Designing a minibinder against a DUF1798 family protein

How does a small protein cover greasy side chains when charged ones lie right beside them? This site on a DUF1798 family protein from Bacillaceae mixes aromatic and aliphatic residues with lysines, an aspartate, an arginine and polar loop residues. Burying hydrocarbon is generally favorable, but a polar group stripped of water needs a new partner.

Target: MAGMTKELAQLTELLLSKVAEAEEIYRQAREEEKTFDFYQVIKPYADEVKELADRWEDLAKEWQKAAKPKHISPLQIQNTHNNLLQVSVHCHIPQSSKSRFIKHCNASAYVLEQVKQLLS

Starting binder, 68 residues: NPHIKFGGYSPKEILEIAEYLGANAVEDFLGDIEKDVPPEKMDLFREYVESVIKLTKKNGYEVKFKFQ

A model of the two together, with the target as the first chain:
């Protein structure tokens, strides 16, 4: 339990930093009308986020079963994983919907912040 | 034309998006870029969408899209 929750907390912090990083990428991409090479930039970034999110989801689901945390459901954990993947790709696509992107960022950060607080 | 790009990406690159995010994300992306397609490029955009749908379907993803 202690080793699992320590790793979960570390991944939660990393993913929060990835959400913030993605928001900045999106802001700059829209401001500069910037295009990113898919295979050299977008895919490696999305692969990195996916690796972290996959491991986070596994640990968060195990923690949720064991600790039954208030207001954190398995569905919220699964949705956060999906939202993180959406964010990791869409932050590089300035023509993607701003409202949809911000919604995914906010939803991801909300759950990640709740997990962080519950583990602290 | 398999090299046609809309939103900065070819149909093959959109297939990669489907692999990460699923067909619904591709549908969202196509709708987002359609809003910015100038009228003179609409026929080319239709060819692009047909290529995306064909390629994603060949790879197991059902992309549904209605032109405005």
């Amino acid at each position: 339990m202690a080793g699992m929750t320590k790793e979960l907390a570390q991944l939660t912090e990393l993913l929060l930093s990835k959400v913030a990083e993605a928001e900045e990428i999106y802001r700059q991409a829209r401001e500069e009308e910037k295009t990113f090479d898919f295979y050299q930039v977008i895919k490696p970034y999305a692969d990195e986020v996916k690796e972290l999110a996959d491991r986070w989801e596994d640990l968060a689901k195990e923690w949720q079963k064991a600790a039954k945390p208030k207001h954190i459901s398995p569905l919220q954990i699964q949705n956060t994983h999906n939202n993180l993947l959406q964010v990791s790709v869409h932050c590089h696509i300035p023509q993607s919907s701003k409202s949809r992107f911000i919604k995914h960022c906010n939803a991801s950060a909300y759950v990640l912040e709740q997990v962080k607080q519950l583990l602290s | 034309n398999p090299h046609i790009k809309f939103g900065g990406y070819s149909p093959k690159e959109i297939l990669e998006i489907a692999e990460y995010l699923g067909a619904n994300a591709v549908e969202d992306f196509l709708g987002d870029i359609e809003k910015d397609v100038p009228p003179e490029k609409m026929d080319l955009f239709r060819e692009y969408v047909e290529s995306v749908i064909k390629l994603t379907k060949k790879n197991g993803y059902e992309v549904k899209f209605k032109f405005q």

All structures and binding outcomes here are computed, not measured. Each design mutates the current lead, which at first is the starting binder. Mutated residues always belong to the binder, and the partners they touch to the target.

1. Y20, on the binder's first helix, lies against target K43, A46 and K50 and hydrogen bonds to D47, while L21 touches L85, Q86 and V89. What does Y20F+L21V do? Prediction: No real change, so the starting binder remains the lead. F20 touches A46, D47 and K50 without the hydrogen bond, and V21 no longer reaches L85. Either both trims matter little or their effects cancel.

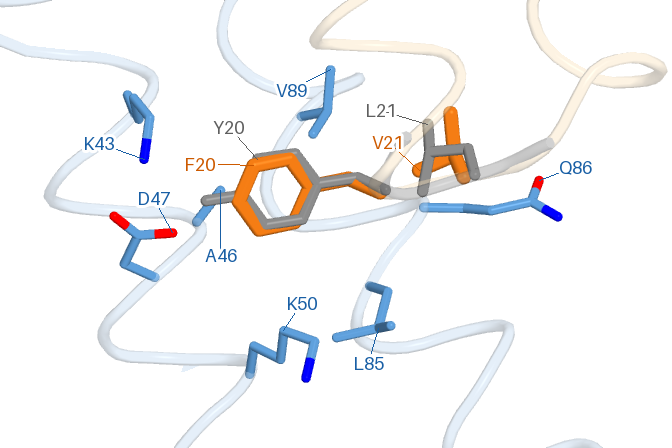
Y20F+L21V near target D47, L85 and V89, with old side chains gray, new ones orange and target residues blue. In every panel, a dashed line is a polar contact in that particular model; the text counts only contacts that most of the models share.

2. The loop residue Y9 touches target F38, I42 and I93 and hydrogen bonds to the H92 backbone, while E13, on the first helix, meets F38. How does Y9L+E13D fare? Prediction: A large predicted gain, and this becomes the current lead. L9 keeps F38 and I93, D13 keeps F38, and binder E16 gains a hydrogen bond to Y39. Smaller side chains may settle better around F38, though neither mutation can take sole credit.

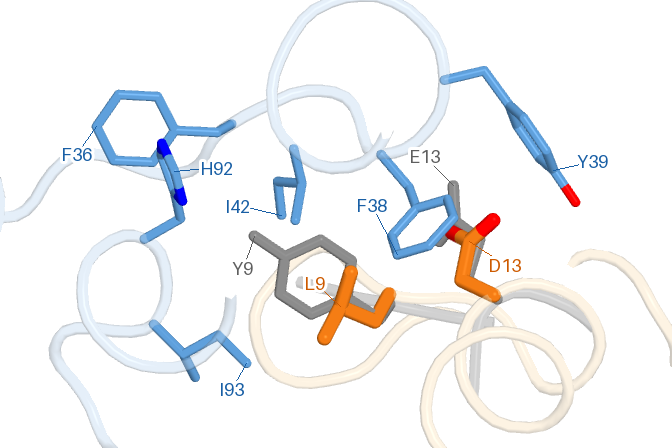
Y9L+E13D with target F38, Y39, I42, H92 and I93.

3. In this lead, D13 rests on target F38, while Y20 touches A46 and K50 and hydrogen bonds to K43 and D47. What follows from D13F+Y20H? Prediction: A far poorer predicted binder. F13 spreads over F38, I42 and I93, while binder L9 leaves F38 and I93 for Q95. H20 touches F38 and K43 but makes neither hydrogen bond, and binder I17 loses V89. The new phenyl ring may displace L9.

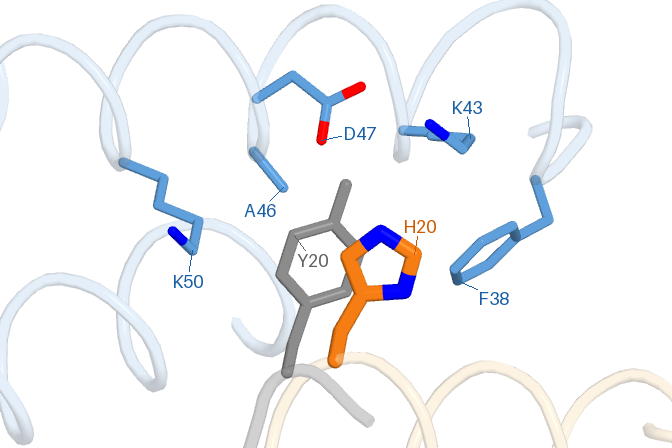
Y20H among target F38, K43, A46, D47 and K50.

4. With D13 on target F38 and L21 on L85, Q86 and V89, what comes of D13Y+L21I? Prediction: The design is inferior by the score. I21 keeps the same partners and Y13 adds Y39. Binder F29 gains H90 and S96, but L9 loses F38, again suggesting competition from a ring at position 13.

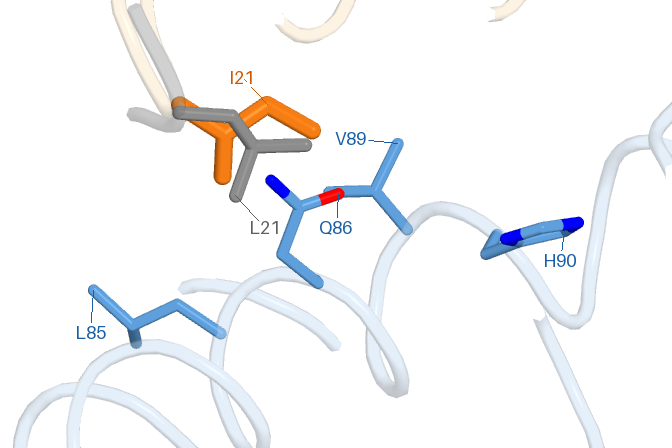
L21I beside target L85, Q86, V89 and H90.

5. Y20 hydrogen bonds to target K43 and D47, and D36, on the second helix, only grazes Q95. What about Y20F+D36S? Prediction: A better predicted binder, and both mutations join the current lead. F20 gives up the hydrogen bonds, keeps A46 and K50, and reaches L85 and V89, while S36 still only grazes Q95. Without its hydroxyl, the ring plausibly finds a more hydrophobic seat. Y20F brings no gain in design 1, however, so the accompanying residues may matter.

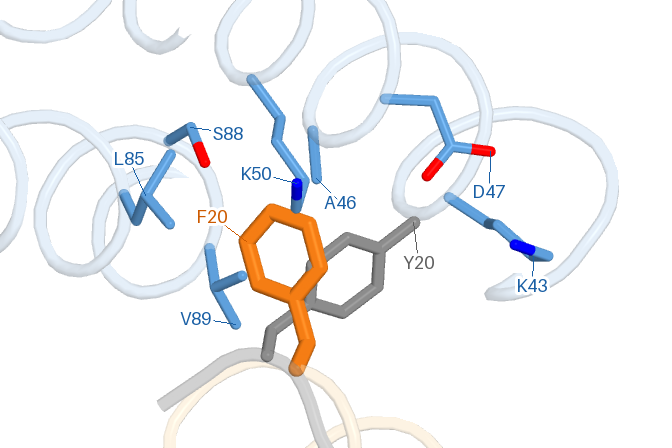
Y20F with target K43, A46, D47, K50, L85 and V89.

6. F20 now sits against target A46, K50, L85 and V89, and D13 against F38. How does D13P+F20R compare? Prediction: A predicted loss. R20 forms a salt bridge with D47 but leaves the hydrophobic patch and approaches the positive K43. P13 touches F38 and Y39, while binder E16 loses its hydrogen bond and I17 loses F38. Repulsion, lost burial and a proline in a helix could all contribute.

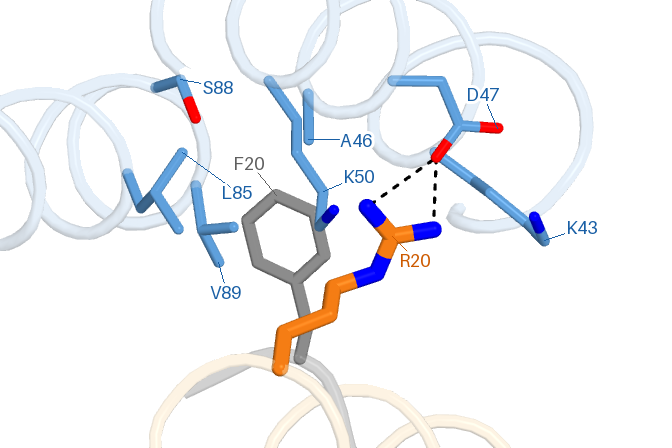
F20R near target K43, D47, L85 and V89.

7. Starting from those same contacts of D13 and F20, what would you expect of D13F+F20I? Prediction: The pair is predicted to be harmful. I20 touches target F38, A46 and V89 but misses K50 and L85. F13 occupies I42 and I93, and binder L9 shifts to Q95 as in design 3. Shape seems to matter as well as hydrophobicity.

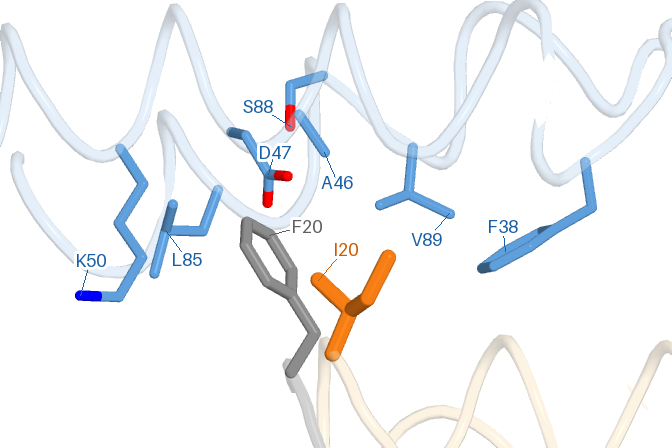
F20I with target F38, A46, K50, L85 and V89.

8. E16, on the first helix, touches target F38 and hydrogen bonds to Y39, while A25, on the second, just brushes Q86. What does E16V+A25Y bring? Prediction: About the same result, and the lead stays. V16 touches F38 and K43, and Y25 reaches H90. These new contacts may offset the lost hydrogen bond, or that bond may be worth little.

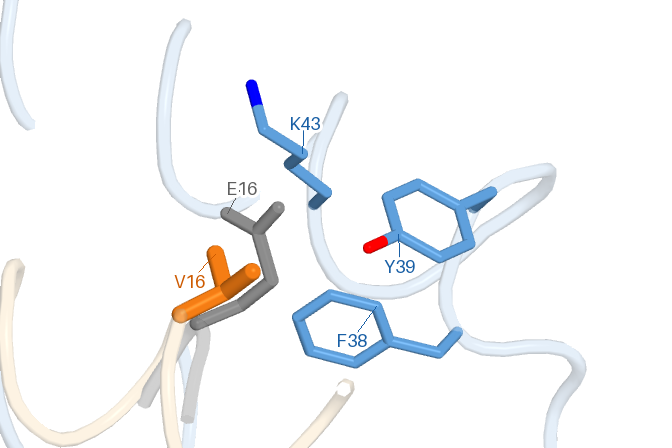
E16V beside target F38, Y39 and K43.

9. L9 lies against target F38 and I93, and E16 against F38 and Y39. Where does L9E+E16I land? Prediction: Far below the lead by the score. E9 keeps only I93, and I16 touches F38, Y39 and K43 without a hydrogen bond. Since design 8 tolerates the similar valine at 16, the likelier culprit is a carboxylate at 9 facing hydrophobic surface.

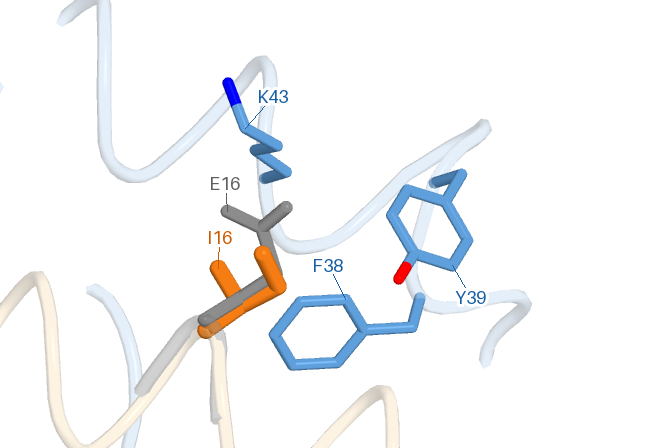
E16I beside target F38, Y39 and K43.

10. On the second helix, D28 forms a salt bridge with target R100, and F29 covers V89, H90 and I93. What is the effect of D28N+F29Q? Prediction: Essentially none, so the lead is kept. N28 still touches R100 without the salt bridge, Q29 touches I93 and hydrogen bonds to S96, and binder L9 loses F38. The new polar bond may compensate for the losses.

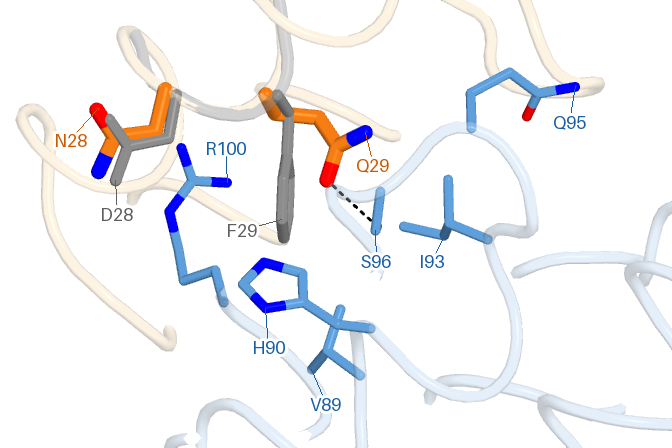
D28N+F29Q with target V89, H90, I93, S96 and R100.

11. F20 covers target A46, K50, L85 and V89, and F29 covers V89, H90 and I93. How does F20V+F29Y turn out? Prediction: It is a poorer predicted binder. V20 scarcely reaches V89, and Y29 retains only I93. Valine is probably too short to replace the ring, although Y29 may share the blame.

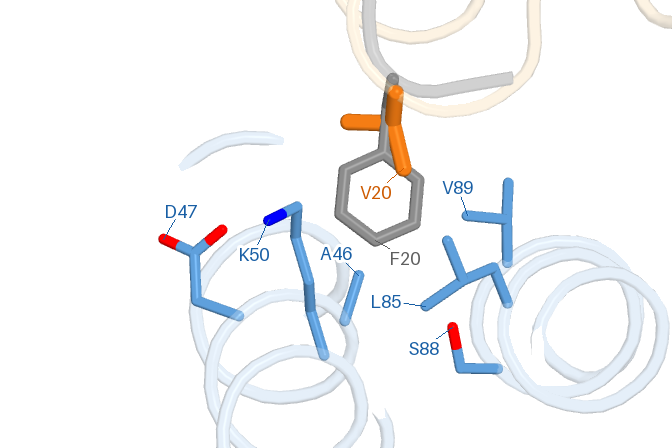
F20V among target A46, K50, L85 and V89.

12. I17, on the first helix, touches target F38 and V89. D32, on the second, lies against S96 and S97, hydrogen bonds to the S97 backbone and pairs with R100. What happens with I17W+D32L? Prediction: A large predicted loss. The binder cannot be placed reliably, so contacts offer no explanation. Tryptophan may be too bulky, and leucine cannot supply aspartate's polar bonds.

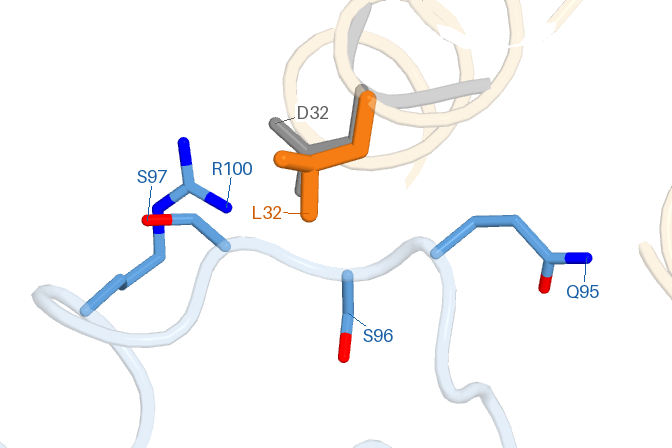
D32L, overlaid on the earlier design's pose, near target S96, S97 and R100.

13. I17 spans target F38 and V89, and L21, a helical turn along, meets L85, Q86 and V89. What of I17N+L21R? Prediction: The pair is predicted to be very harmful. No dependable binding arrangement emerges. Presumably an amide and a charge make poor covers for the hydrocarbon around V89.

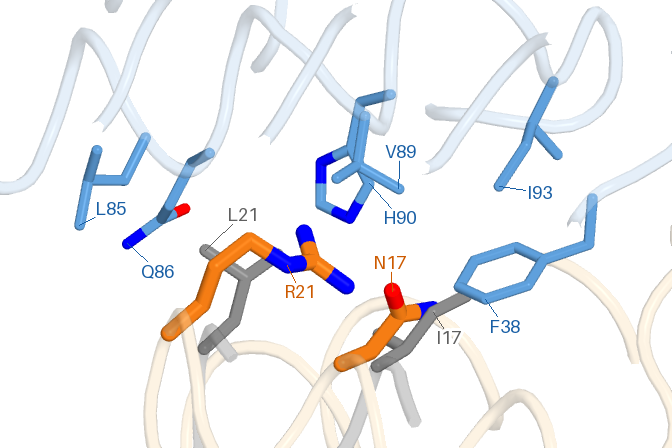
I17N+L21R with target F38, L85, Q86 and V89.

14. K12, on the first helix, hardly contacts target Y39, while D28 pairs with R100. How does K12V+D28E compare? Prediction: It is predicted to be harmless but no improvement, and the lead stands. V12 remains marginal and E28 keeps the salt bridge, suggesting that position 28 has room for an extra methylene.

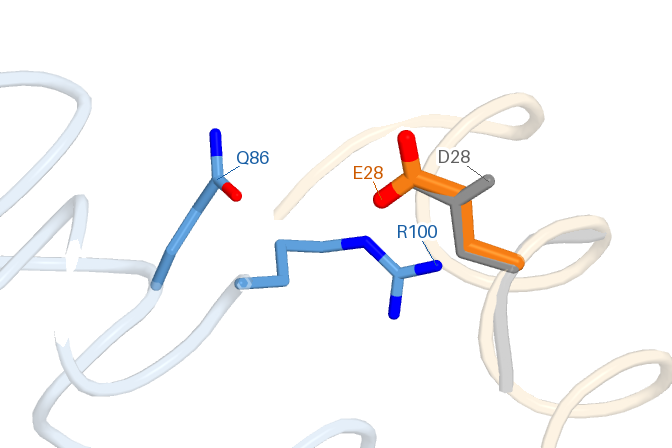
D28E near target Q86 and R100.

15. E16 hydrogen bonds to target Y39, and D32 engages both the S97 backbone and R100. What does E16M+D32T do? Prediction: The result is far inferior by the score. M16 still touches F38 and Y39, and T32 still touches S96 and S97, but the hydrogen bonds and salt bridge vanish. Design 8 loses the Y39 bond without net cost, which points toward position 32.

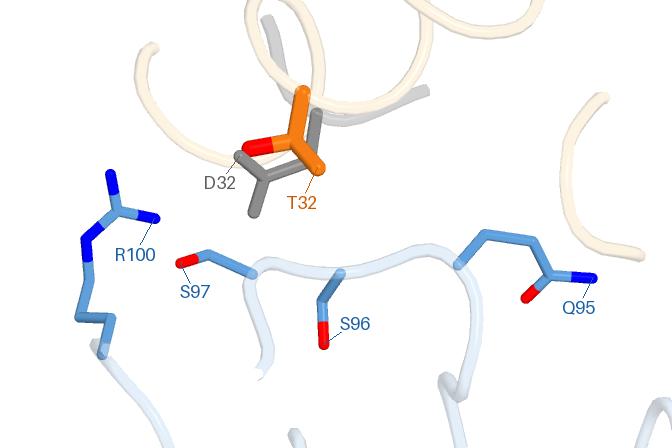
D32T beside target Q95, S96, S97 and R100.

16. With D13 on target F38 and D32 bonded to S97 and R100, what is the verdict on D13F+D32Y? Prediction: A much poorer predicted binder. Its placement is too uncertain to read contacts from. Crowding near F38 and loss of the charge facing R100 are both plausible causes.

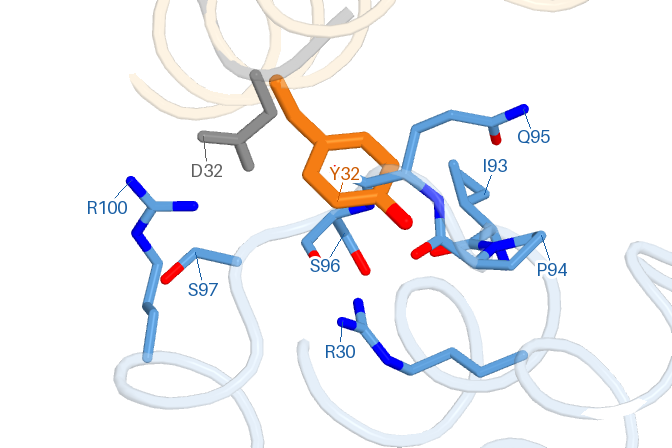
D32Y, overlaid on the earlier design's pose, near target Q95, S96, S97 and R100.

17. D13 meets target F38, and L21 lies on L85, Q86 and V89. How does D13W+L21W fare? Prediction: Another large predicted loss. The modelled complex is unreliable, so we can only suspect that two indole rings keep the first helix from seating.

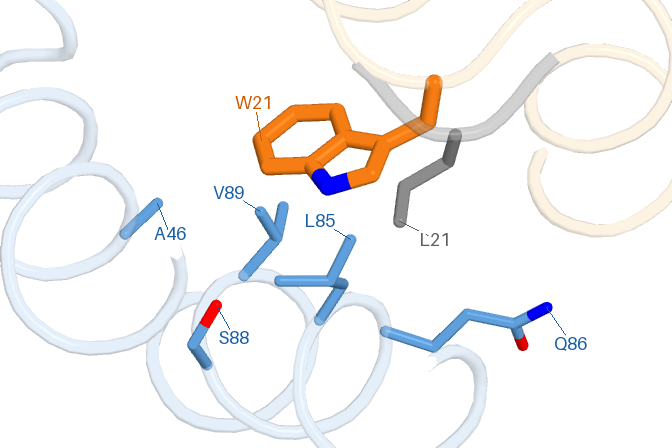
L21W among target A46, L85, Q86, S88 and V89.

18. E16 touches target F38 and Y39, and I17 touches F38 and V89. What follows from E16Q+I17V? Prediction: Little changes, and the lead is retained. Q16 keeps both partners without the hydrogen bond, while V17 only skims its own. Conservative changes appear tolerable here, even with lighter contact.

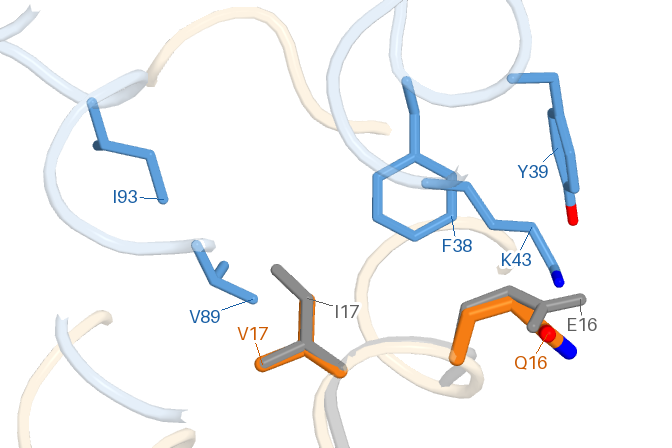
E16Q+I17V with target F38, Y39 and V89.

19. Given I17 on target F38 and V89, and D32 bonded to S97 and R100, what would I17R+D32E do? Prediction: It is far inferior by the score, with no trustworthy placement to inspect. Arginine brings charge to a hydrophobic spot, and glutamate may be too long for aspartate's geometry, but their effects cannot be separated.

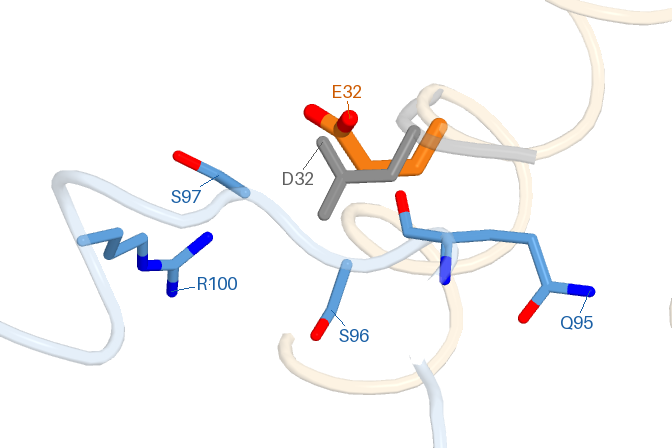
D32E beside target Q95, S96, S97 and R100.

The best overall is design 5, which carries Y9L+E13D+Y20F+D36S. It is a far better predicted binder than the start, with a confidently modelled interface.

Final binder: NPHIKFGGLSPKDILEIAEFLGANAVEDFLGDIEKSVPPEKMDLFREYVESVIKLTKKNGYEVKFKFQ

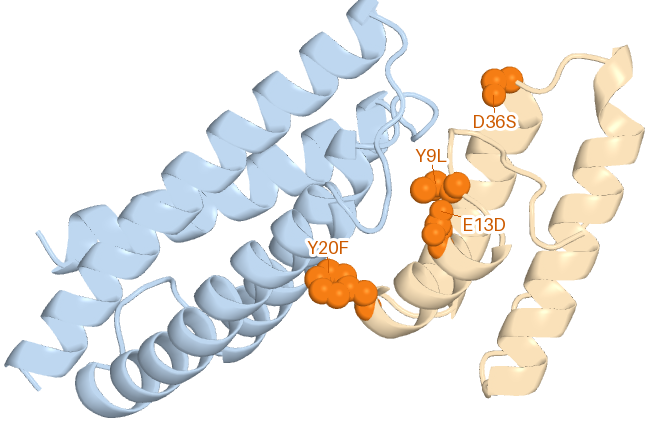
The whole final complex, with the target pale blue, the binder pale orange and the side chains of Y9L+E13D+Y20F+D36S as orange spheres.

So what does this target want from a binder? Mutations come in pairs here, so preferences at single positions are inferences. The predictions favor well-fitted hydrophobic side chains: leucine at binder position 9 against target F38 and I93, isoleucine or perhaps valine at 17 near F38 and V89, phenylalanine at 20 over A46, K50, L85 and V89, and leucine at 21 beside it. At 13 they favor a short aspartate next to F38.

On the second helix they favor aspartate at 32, which joins the target's S97 backbone and R100; every design that replaces it shows a large predicted loss. Binder positions 12, 16, 25 and 28 look more forgiving, and 29 accepts either phenylalanine or, alongside N28, a hydrogen-bonding glutamine.

The predictions argue against aromatic rings or proline at 13, charged or strongly polar residues at 9, 17 and 21, tryptophan at 17 or 21, and smaller or positively charged replacements at 20. Overall, they favor covering the target's hydrophobic surface without crowding it, while keeping a short carboxylate beside its S97 and R100.